A nanobody against a phage gp6-like head-tail connector protein

An aspartate stands out on one helix of this target, a charged side chain flanked by valine, leucine, alanine and isoleucine. The target is a phage gp6-like head-tail connector protein from Alphaproteobacteria, possibly just one domain of it, and the binder is a 114-residue nanobody. All structures and binding effects here are predictions and may be mistaken.

Target sequence: MPLVSLETLKFRGKIDYTEAQLAVLLADAEAIVIDYLKRPDHGWTESTVPGEVRAAIVRVAVLMLDQTTSDKPVQFLDEGVVALLERHRDPALR

Starting nanobody: QVQLQESGGGLVQAGGSLRLSCAASGSVTRFIRAGWYRQAPGKQREFVAISLSGGTFYAGSVKGRFTISRDNAKNTVYLQMNSLEPEDTAVYYCNVLDRSGVYWGQGTQVTVSA

Computed backbone of the complex, before any changes:
């Protein structure tokens, strides 16, 4: 189950892609964030995911959309994304 | 329509290497995004590697051991897997996004024995 709906992504930006294409990019963004947090078994749903995690997923997804039309290098886990996620990282990861 | 054909899977001992290929045929346009996912028995599908025009990203569990690459002339995406561990055992799926749509491979089995 996705943690962020496609409607959230469509609402946040200008997008010239189908729902299927957006779903792939959104799934990538979620996977990157969850991997960063080291929480593969988080148990969250769209309704229970922390607001900071949701915001980070949206931000990474938007950065990915920009990359589909740009060759400029981009860091998906930028300072803004990392700041949103700081309170949710597993402390055992240092 | 685009068809993806994965190859290169198989059985390998721990410490070994495999190179997966994902060849696209049909009405292929330039890949916007290429990626590899994997699913082990009883586990959720997990991302392995993603390639966009601006860069690549790897799951932490494979970073430094796996490399995604492309050969645009052959419309092929590769996953070079080195220093394989039993925990890498899974069905590996390639996924390609181009201007026309989203395409998935059928999956190729990778089995790493101790």
């Amino acid at each position: 189950m996705p943690l962020v709906s496609l409607e959230t992504l469509k609402f946040r930006g200008k997008i010239d892609y189908t729902e299927a294409q957006l779903a792939v990019l959104l799934a990538d963004a979620e996977a990157i964030v969850i991997d960063y947090l080291k929480r593969p078994d988080h148990g969250w749903t769209e309704s229970t995911v922390p607001g900071e995690v949701r915001a980070a997923i949206v931000r990474v997804a938007v950065l990915m959309l920009d990359q589909t039309t740009s060759d400029k290098p981009v860091q998906f886990l930028d300072e803004g994304v990392v700041a949103l996620l700081e309170r949710h990282r597993d402390p055992a990861l240092r | 329509q685009v068809q993806l054909q994965e190859s290169g899977g198989g059985l390998v001992q721990a410490g070994g290497s495999l190179r997966l290929s994902c060849a696209a045929s049909g009405s292929v346009t330039r890949f916007i995004r290429a990626g590899w996912y994997r699913q082990a028995p009883g586990k959720q599908r997990e991302f392995v590697a993603i390639s966009l025009s601006g860069g690549t990203f790897y799951a932490g569990s494979v970073k430094g051991r796996f490399t995604i690459s492309r050969d645009n002339a052959k419309n092929t995406v590769y996953l070079q897997m080195n220093s394989l561990e039993p925990e890498d055992t899974a069905v590996y799926y390639c996924n390609v996004l181009d201007r026309s749509g989203v395409y998935w491979g059928q999956g190729t089995q990778v089995t790493v024995s101790a």

Numbering runs sequentially along each chain, without an antibody scheme. The aspartate is target D28, and in the starting model it meets binder R33 and Y37. The nanobody's CDR3 lies against target A20, Q21 and V24 on the same helix, while framework F47 covers A31, I32 and D35 further along. CDR2 reaches target M64 and Q67 on another helix and the loop from S70 to F76. Every swap is in the binder, and each round is compared with the running best, initially the starting design.

Round 1. G54S/L97Y changes a CDR2 glycine that skims target Q67 and the following loop, and a CDR3 leucine resting on target Q21 and V24. Predicted binding is sharply reduced, and the model cannot place the variant reliably. Both swaps add bulk near the target, so either could crowd the interface.

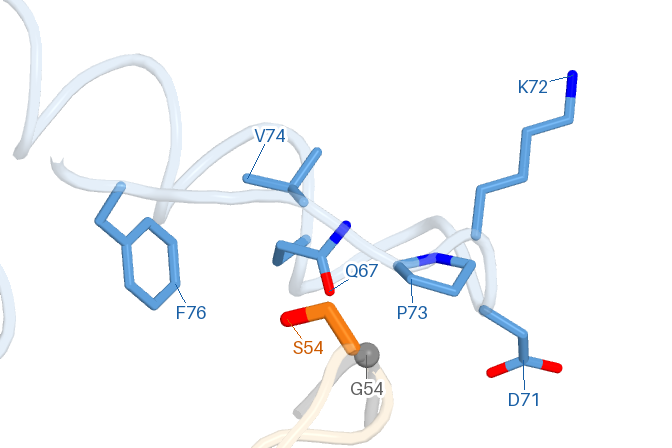
G54S laid onto the earlier pose near target Q67, P73 and V74, with the old side chain gray, the new one orange and target residues blue. In every panel, a dashed line is a polar contact in that particular model; some don't hold up in repeat predictions, and the text doesn't count them.

Round 2. L52Y/G55P alters CDR2, where the leucine lies against target M64 and F76 and the glycine makes no lasting contact. The calculation disfavors the pair and gives no dependable pose. Proline restricts a backbone that glycine leaves free, which may distort the loop, but its effect cannot be separated from the tyrosine's.

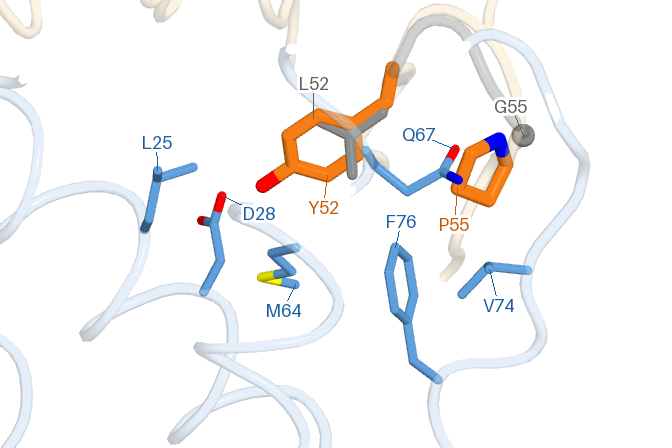
L52Y/G55P laid onto the earlier pose, with target D28, M64, Q67 and F76.

Round 3. Y58W/N95D replaces two peripheral residues, the CDR2 tyrosine grazing target D35 and the CDR3 asparagine grazing target V24. Predicted binding is essentially unchanged. The tryptophan is just as marginal and the aspartate has no persistent partner, so there is apparently little to gain or lose. The starting design remains the running best.

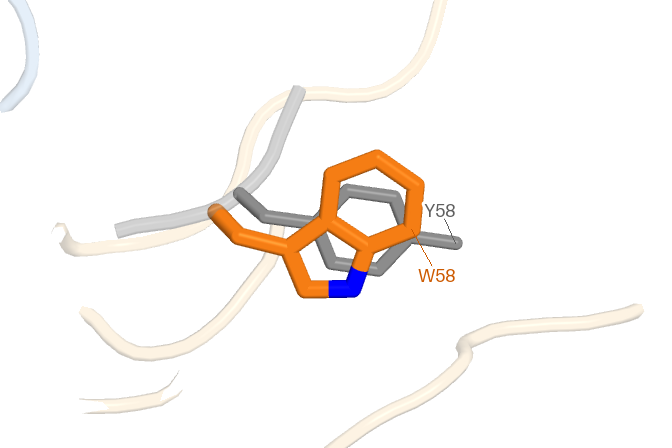
Y58W, with no target residue close enough to be drawn.

Round 4. Y58W/R99A pairs the same tryptophan with removal of a CDR3 arginine that only brushes target Q21. By the model, this variant is less likely to bind, and its placement is uncertain. Since Y58W was tolerated in round 3, suspicion falls on R99A, although the arginine's slight contact does not explain the loss.

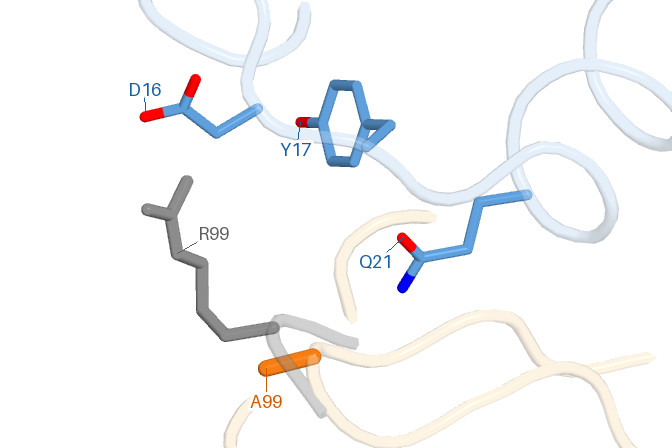
R99A beside target D16, Y17 and Q21.

Round 5. I32F/S53A changes the binder's CDR1 isoleucine, which sits against target Y17 and T68, and a CDR2 serine that hydrogen-bonds to the target backbone at Q67 and S70. The calculation is about neutral, so neither swap is kept. The phenylalanine retains T68 but not Y17, and the alanine makes only glancing contacts. The serine's hydrogen bonds seem dispensable, unless the phenylalanine compensates for them.

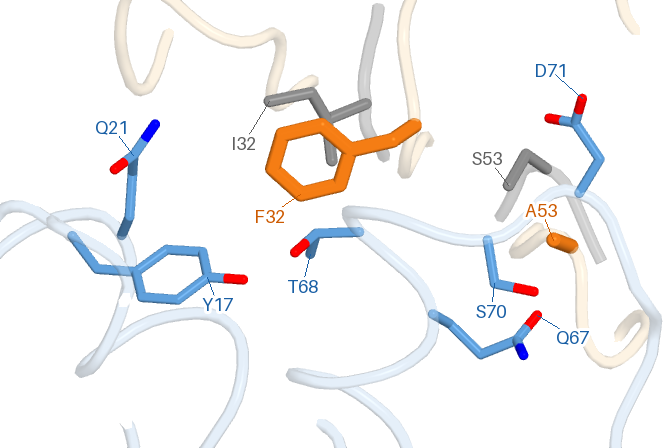
I32F/S53A among target Y17, Q67, T68 and S70.

Round 6. R33N/V102T replaces the CDR1 arginine that lies on target V24 and forms a salt bridge with D28, along with the CDR3 valine covering target A20, Q21 and V24. Predicted binding falls steeply, and no reliable complex emerges. Asparagine lacks arginine's charge and reach, while threonine puts a hydroxyl on a largely nonpolar patch. Either could be costly.

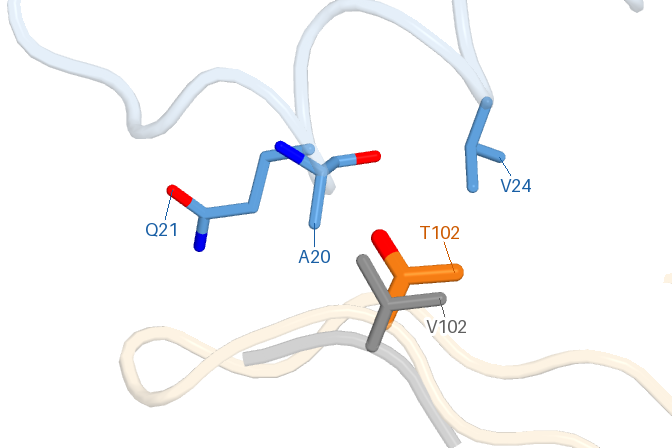
V102T laid onto the earlier pose, facing target A20, Q21 and V24.

Round 7. I32E/L97I revisits the binder isoleucine against target Y17 and T68 and the leucine against target Q21 and V24. Predicted binding is improved, and this becomes the running best. Binder E32 keeps both neighbors and adds a hydrogen bond to Y17, whose hydroxyl suits a carboxylate. Binder I97 extends its contacts to target Y17 and L25, suggesting that its branched shape fits the surface better, and binder L52 now also meets target Q67. Both swaps are plausible contributors.

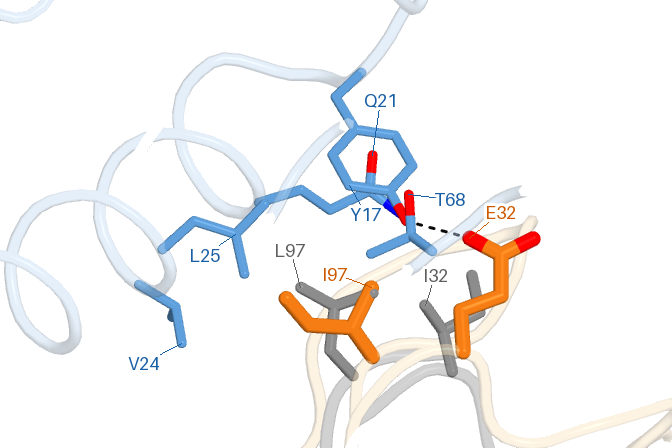
I32E/L97I with target Y17, Q21, V24, L25 and T68.

Round 8. I50Y/S100Q changes a CDR2 isoleucine seated on target D28 and I32, and a CDR3 serine in faint contact with target Q21. The pair is strongly disfavored by the calculation, which fails to settle on a pose. Position 50 is central to the interface, so a tyrosine may simply be too large there, though the glutamine could share the blame.

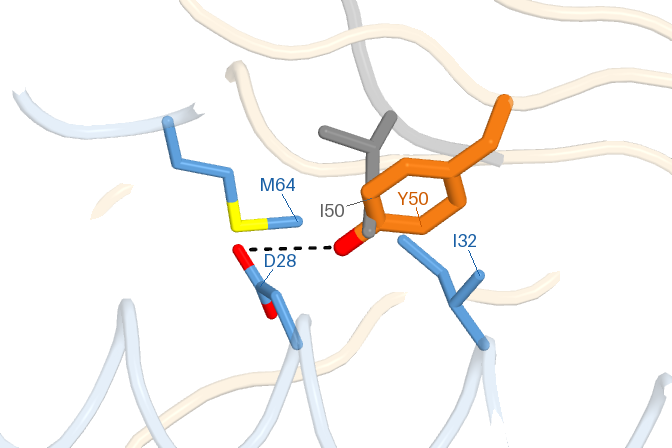
I50Y next to target D28, I32 and M64.

Round 9. R33S/G54N removes the arginine's contacts with target V24 and D28 and replaces the glycine whose backbone now hydrogen-bonds to target Q67. The variant is far less likely to bind, by the model, and has no trustworthy placement. Serine cannot make the salt bridge, and a side chain at 54 may crowd the target loop, as suspected in round 1.

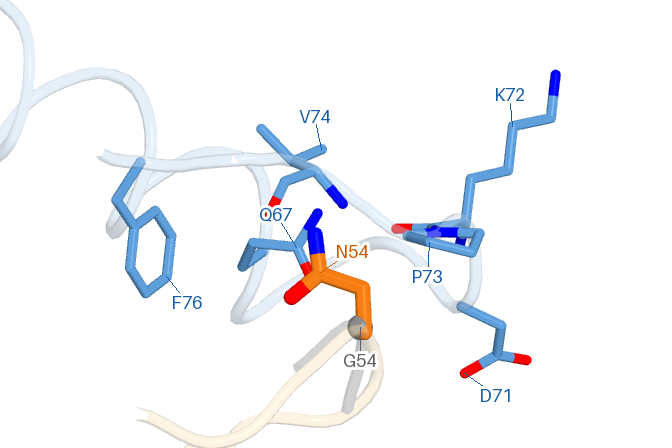
G54N laid onto the earlier pose, near target Q67, D71, P73 and V74.

Round 10. L52I/S53G alters the leucine against target M64, Q67 and F76, and the serine bonded to the target backbone at Q67 and S70. The calculation favors the pair, and both swaps are carried forward. Binder I52 keeps M64 and F76 and trades Q67 for T68. G53 makes only light contact, but its neighbor G54 gains a backbone-to-backbone hydrogen bond with target S70. A more flexible CDR2 may be settling against the target loop, though the isoleucine could matter as much.

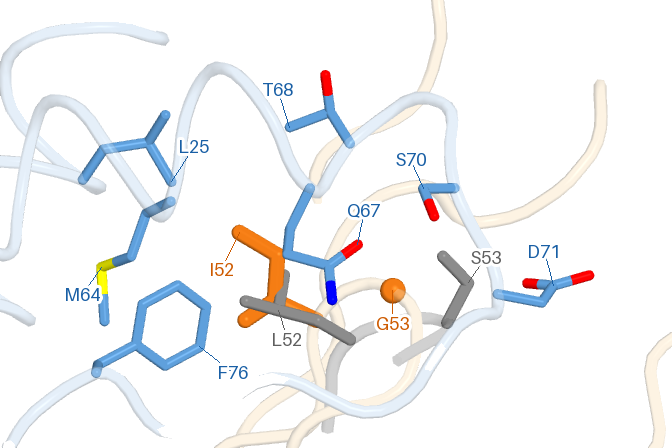
L52I/S53G with target M64, Q67, T68, S70 and F76.

Round 11. I97P/G101I changes the CDR3 isoleucine spanning target Y17, Q21, V24 and L25, and a glycine just within reach of Q21. Predicted binding is greatly reduced, with no convincing pose. Proline would shrink a broad nonpolar contact, and both swaps restrict the backbone, so CDR3 may lose the shape that fits the helix.

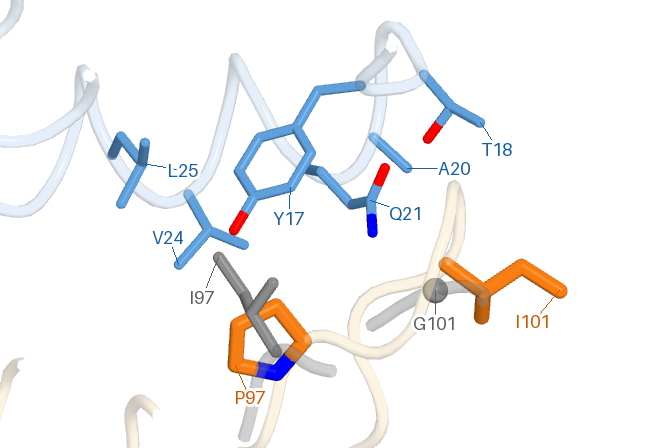
I97P/G101I laid onto the earlier pose, with target Y17, Q21, V24 and L25.

Round 12. N95R/D98S replaces the asparagine grazing target V24 and a CDR3 aspartate whose backbone hydrogen-bonds to target Q21. The calculation heavily disfavors this variant. Binder R95 lies on V24 and forms a salt bridge with target D28, and S98 keeps the backbone bond. Elsewhere, however, binder I50 loses target I32, I52 loses target T68, and G54 loses its bond to target S70. Another arginine at D28 may displace the nanobody, so a new salt bridge need not be a net gain.

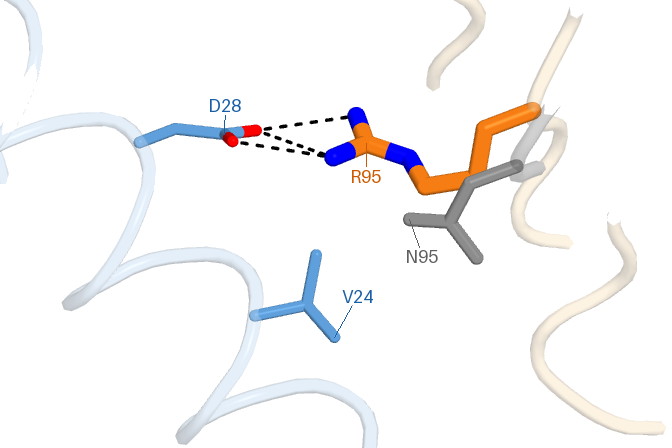
N95R with target V24 and D28.

Round 13. I52Y/G53Q changes the isoleucine against target M64, T68 and F76, and the glycine skimming target Q67, S70 and D71. Predicted binding is reduced. The tyrosine hydrogen-bonds to target D28 and the glutamine's backbone to Q67, and binder E32 gains packing against target Y17. But binder G54 loses its bond to target S70, and I97 slips off target L25. The gains apparently do not cover these losses.

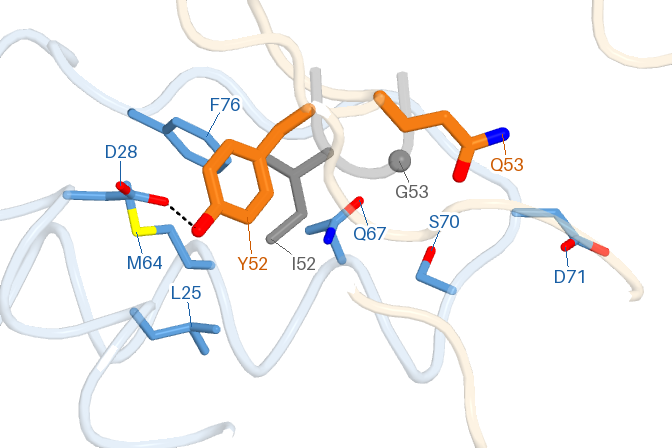
I52Y/G53Q among target D28, M64, Q67, S70 and F76.

Round 14. G55S/F57A changes a CDR2 glycine now lightly touching target Q67 and F76, and a phenylalanine resting on target I32. By the model, the variant is more likely to bind, and it takes over as the running best. Binder S55 nestles against Q67 and F76 and hydrogen-bonds to both Q67 and the backbone of target V74. A57 still reaches target I32, so the ring seems unnecessary. A small hydroxyl bridging helix and loop is an attractive explanation, but the serine is not tested alone.

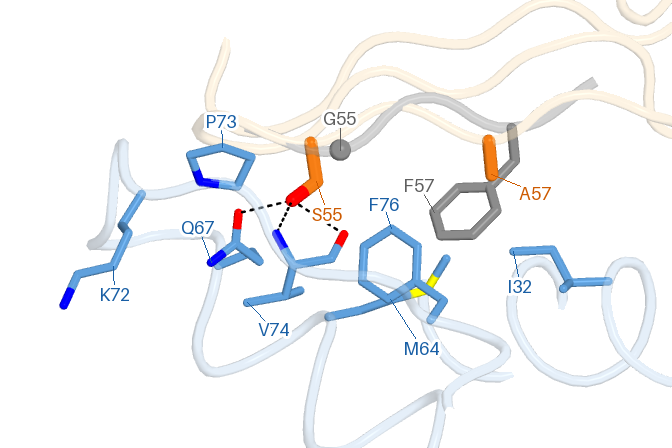
G55S/F57A with target I32, Q67, V74 and F76.

Round 15. G101Y/V102L enlarges the glycine near target Q21 and the valine covering target A20, Q21 and V24. Predicted binding drops by a wide margin. The tyrosine's backbone hydrogen-bonds to Q21, while the leucine keeps A20 and V24 but loses Q21. These modest changes hardly explain so large an effect, though with rounds 6 and 11 they suggest that this end of CDR3 is sensitive to shape.

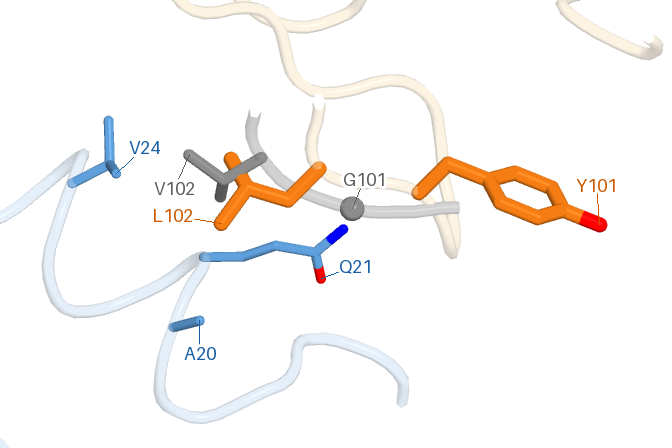
G101Y/V102L facing target A20, Q21 and V24.

Round 16. R33I/A59R replaces the arginine, which now lies across target V24 and L25 while pairing with D28, and a CDR2 alanine at the fringe of target D35. The calculation strongly disfavors the combination. Binder I33 meets only target T68, R59 forms a salt bridge with D35, and Y37 gains packing against D28. The binder also loses the bridge from R30 to target D71, the contact of I50 with target I32, and the bond from G54 to target Q67. A peripheral salt bridge seems a poor substitute for the central one.

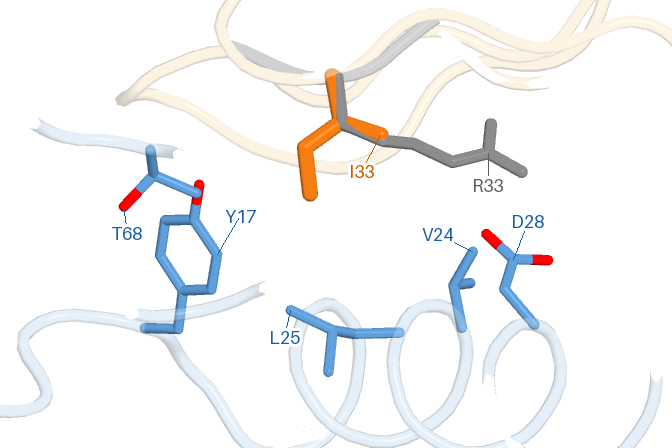
R33I with target V24, L25, D28 and T68.

Round 17. R33N/N95V removes the same arginine from target V24, L25 and D28, and replaces the asparagine at the edge of V24. The model rates this variant much less likely to bind and cannot dock it with any certainty. Large losses have now accompanied asparagine, serine and isoleucine at 33, which points to the arginine, although a second swap is present each time.

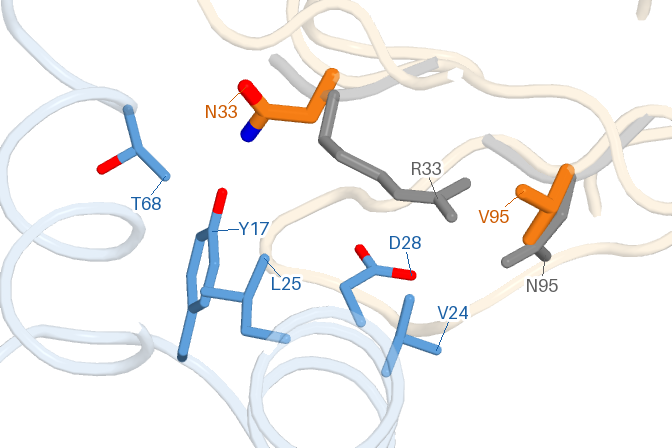
R33N/N95V laid onto the earlier pose, with target V24, L25 and D28.

Round 18. I52Y/G53L changes the isoleucine against target M64, Q67, T68 and F76, and the glycine skimming target Q67, S70 and D71. Predicted binding is about unchanged, and the running best stands. The tyrosine keeps those contacts, adds target L25 and hydrogen-bonds to D28. The leucine lies along target Q67 to D71, with a backbone bond to Q67, and binder E32 regains target T68. Offsetting this, the binder loses the R30 bridge to target D71, the G54 bond to target S70 and the packing of S55 against target Q67. Bulk can evidently fit at 52 and 53, but seems only to exchange one set of contacts for another.

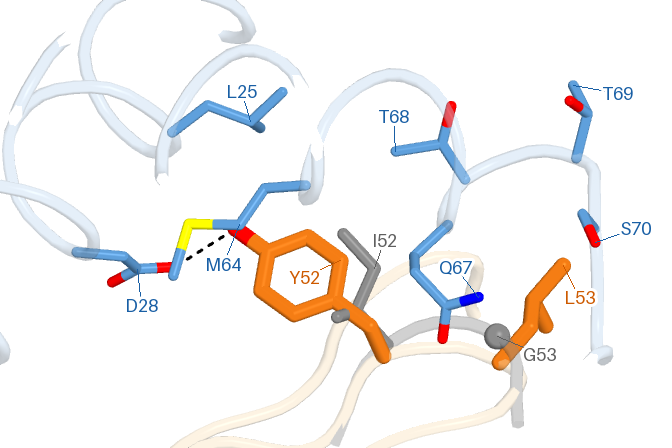
I52Y/G53L with target D28, M64, Q67, T68 and S70.

The best design overall is that of round 14, carrying I32E/L52I/S53G/G55S/F57A/L97I. Its predicted binding is much improved over the start, and its modelled interface is moderately confident.

Final nanobody: QVQLQESGGGLVQAGGSLRLSCAASGSVTRFERAGWYRQAPGKQREFVAISIGGSTAYAGSVKGRFTISRDNAKNTVYLQMNSLEPEDTAVYYCNVIDRSGVYWGQGTQVTVSA

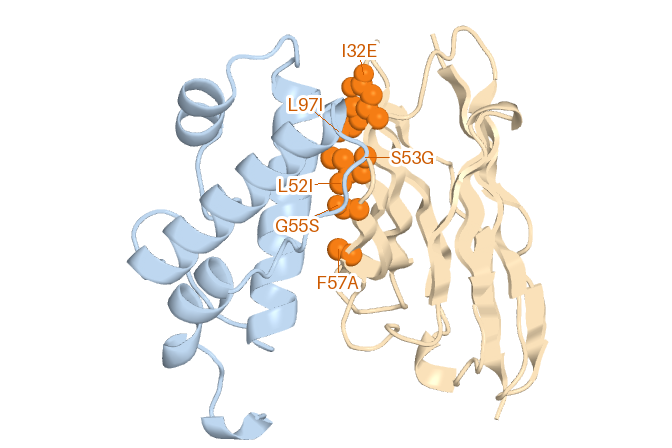
The whole final complex, with the target pale blue, the binder pale orange and the side chains that differ from the start as orange spheres.

The predictions favor a binder anchored on target D28 by an arginine at 33, supported by Y37, with F47 and I50 covering the helix around target I32. On the target patch from Y17 to L25, they favor compact branched side chains, binder I97 and V102, with E32 hydrogen-bonding to Y17. Toward the target's other helix and its loop, they favor isoleucine at 52 against M64 and F76, then small residues: glycines at 53 and 54, which allow a close backbone approach, and a serine at 55 bonding to target Q67 and V74. Alanine suffices at 57, and binder R30 pairs with target D71.

The calculation disfavors variants that give up binder R33, add a side chain at 54 or 101, put tyrosine at 50, or put proline at 55 or 97. Variants that replace R99 or V102 also fare poorly. Because the swaps come in pairs, these preferences for single positions are inferences. Extra bulk or charge is best avoided where it costs existing contacts, since neither added arginine comes with better predicted binding, despite forming a salt bridge.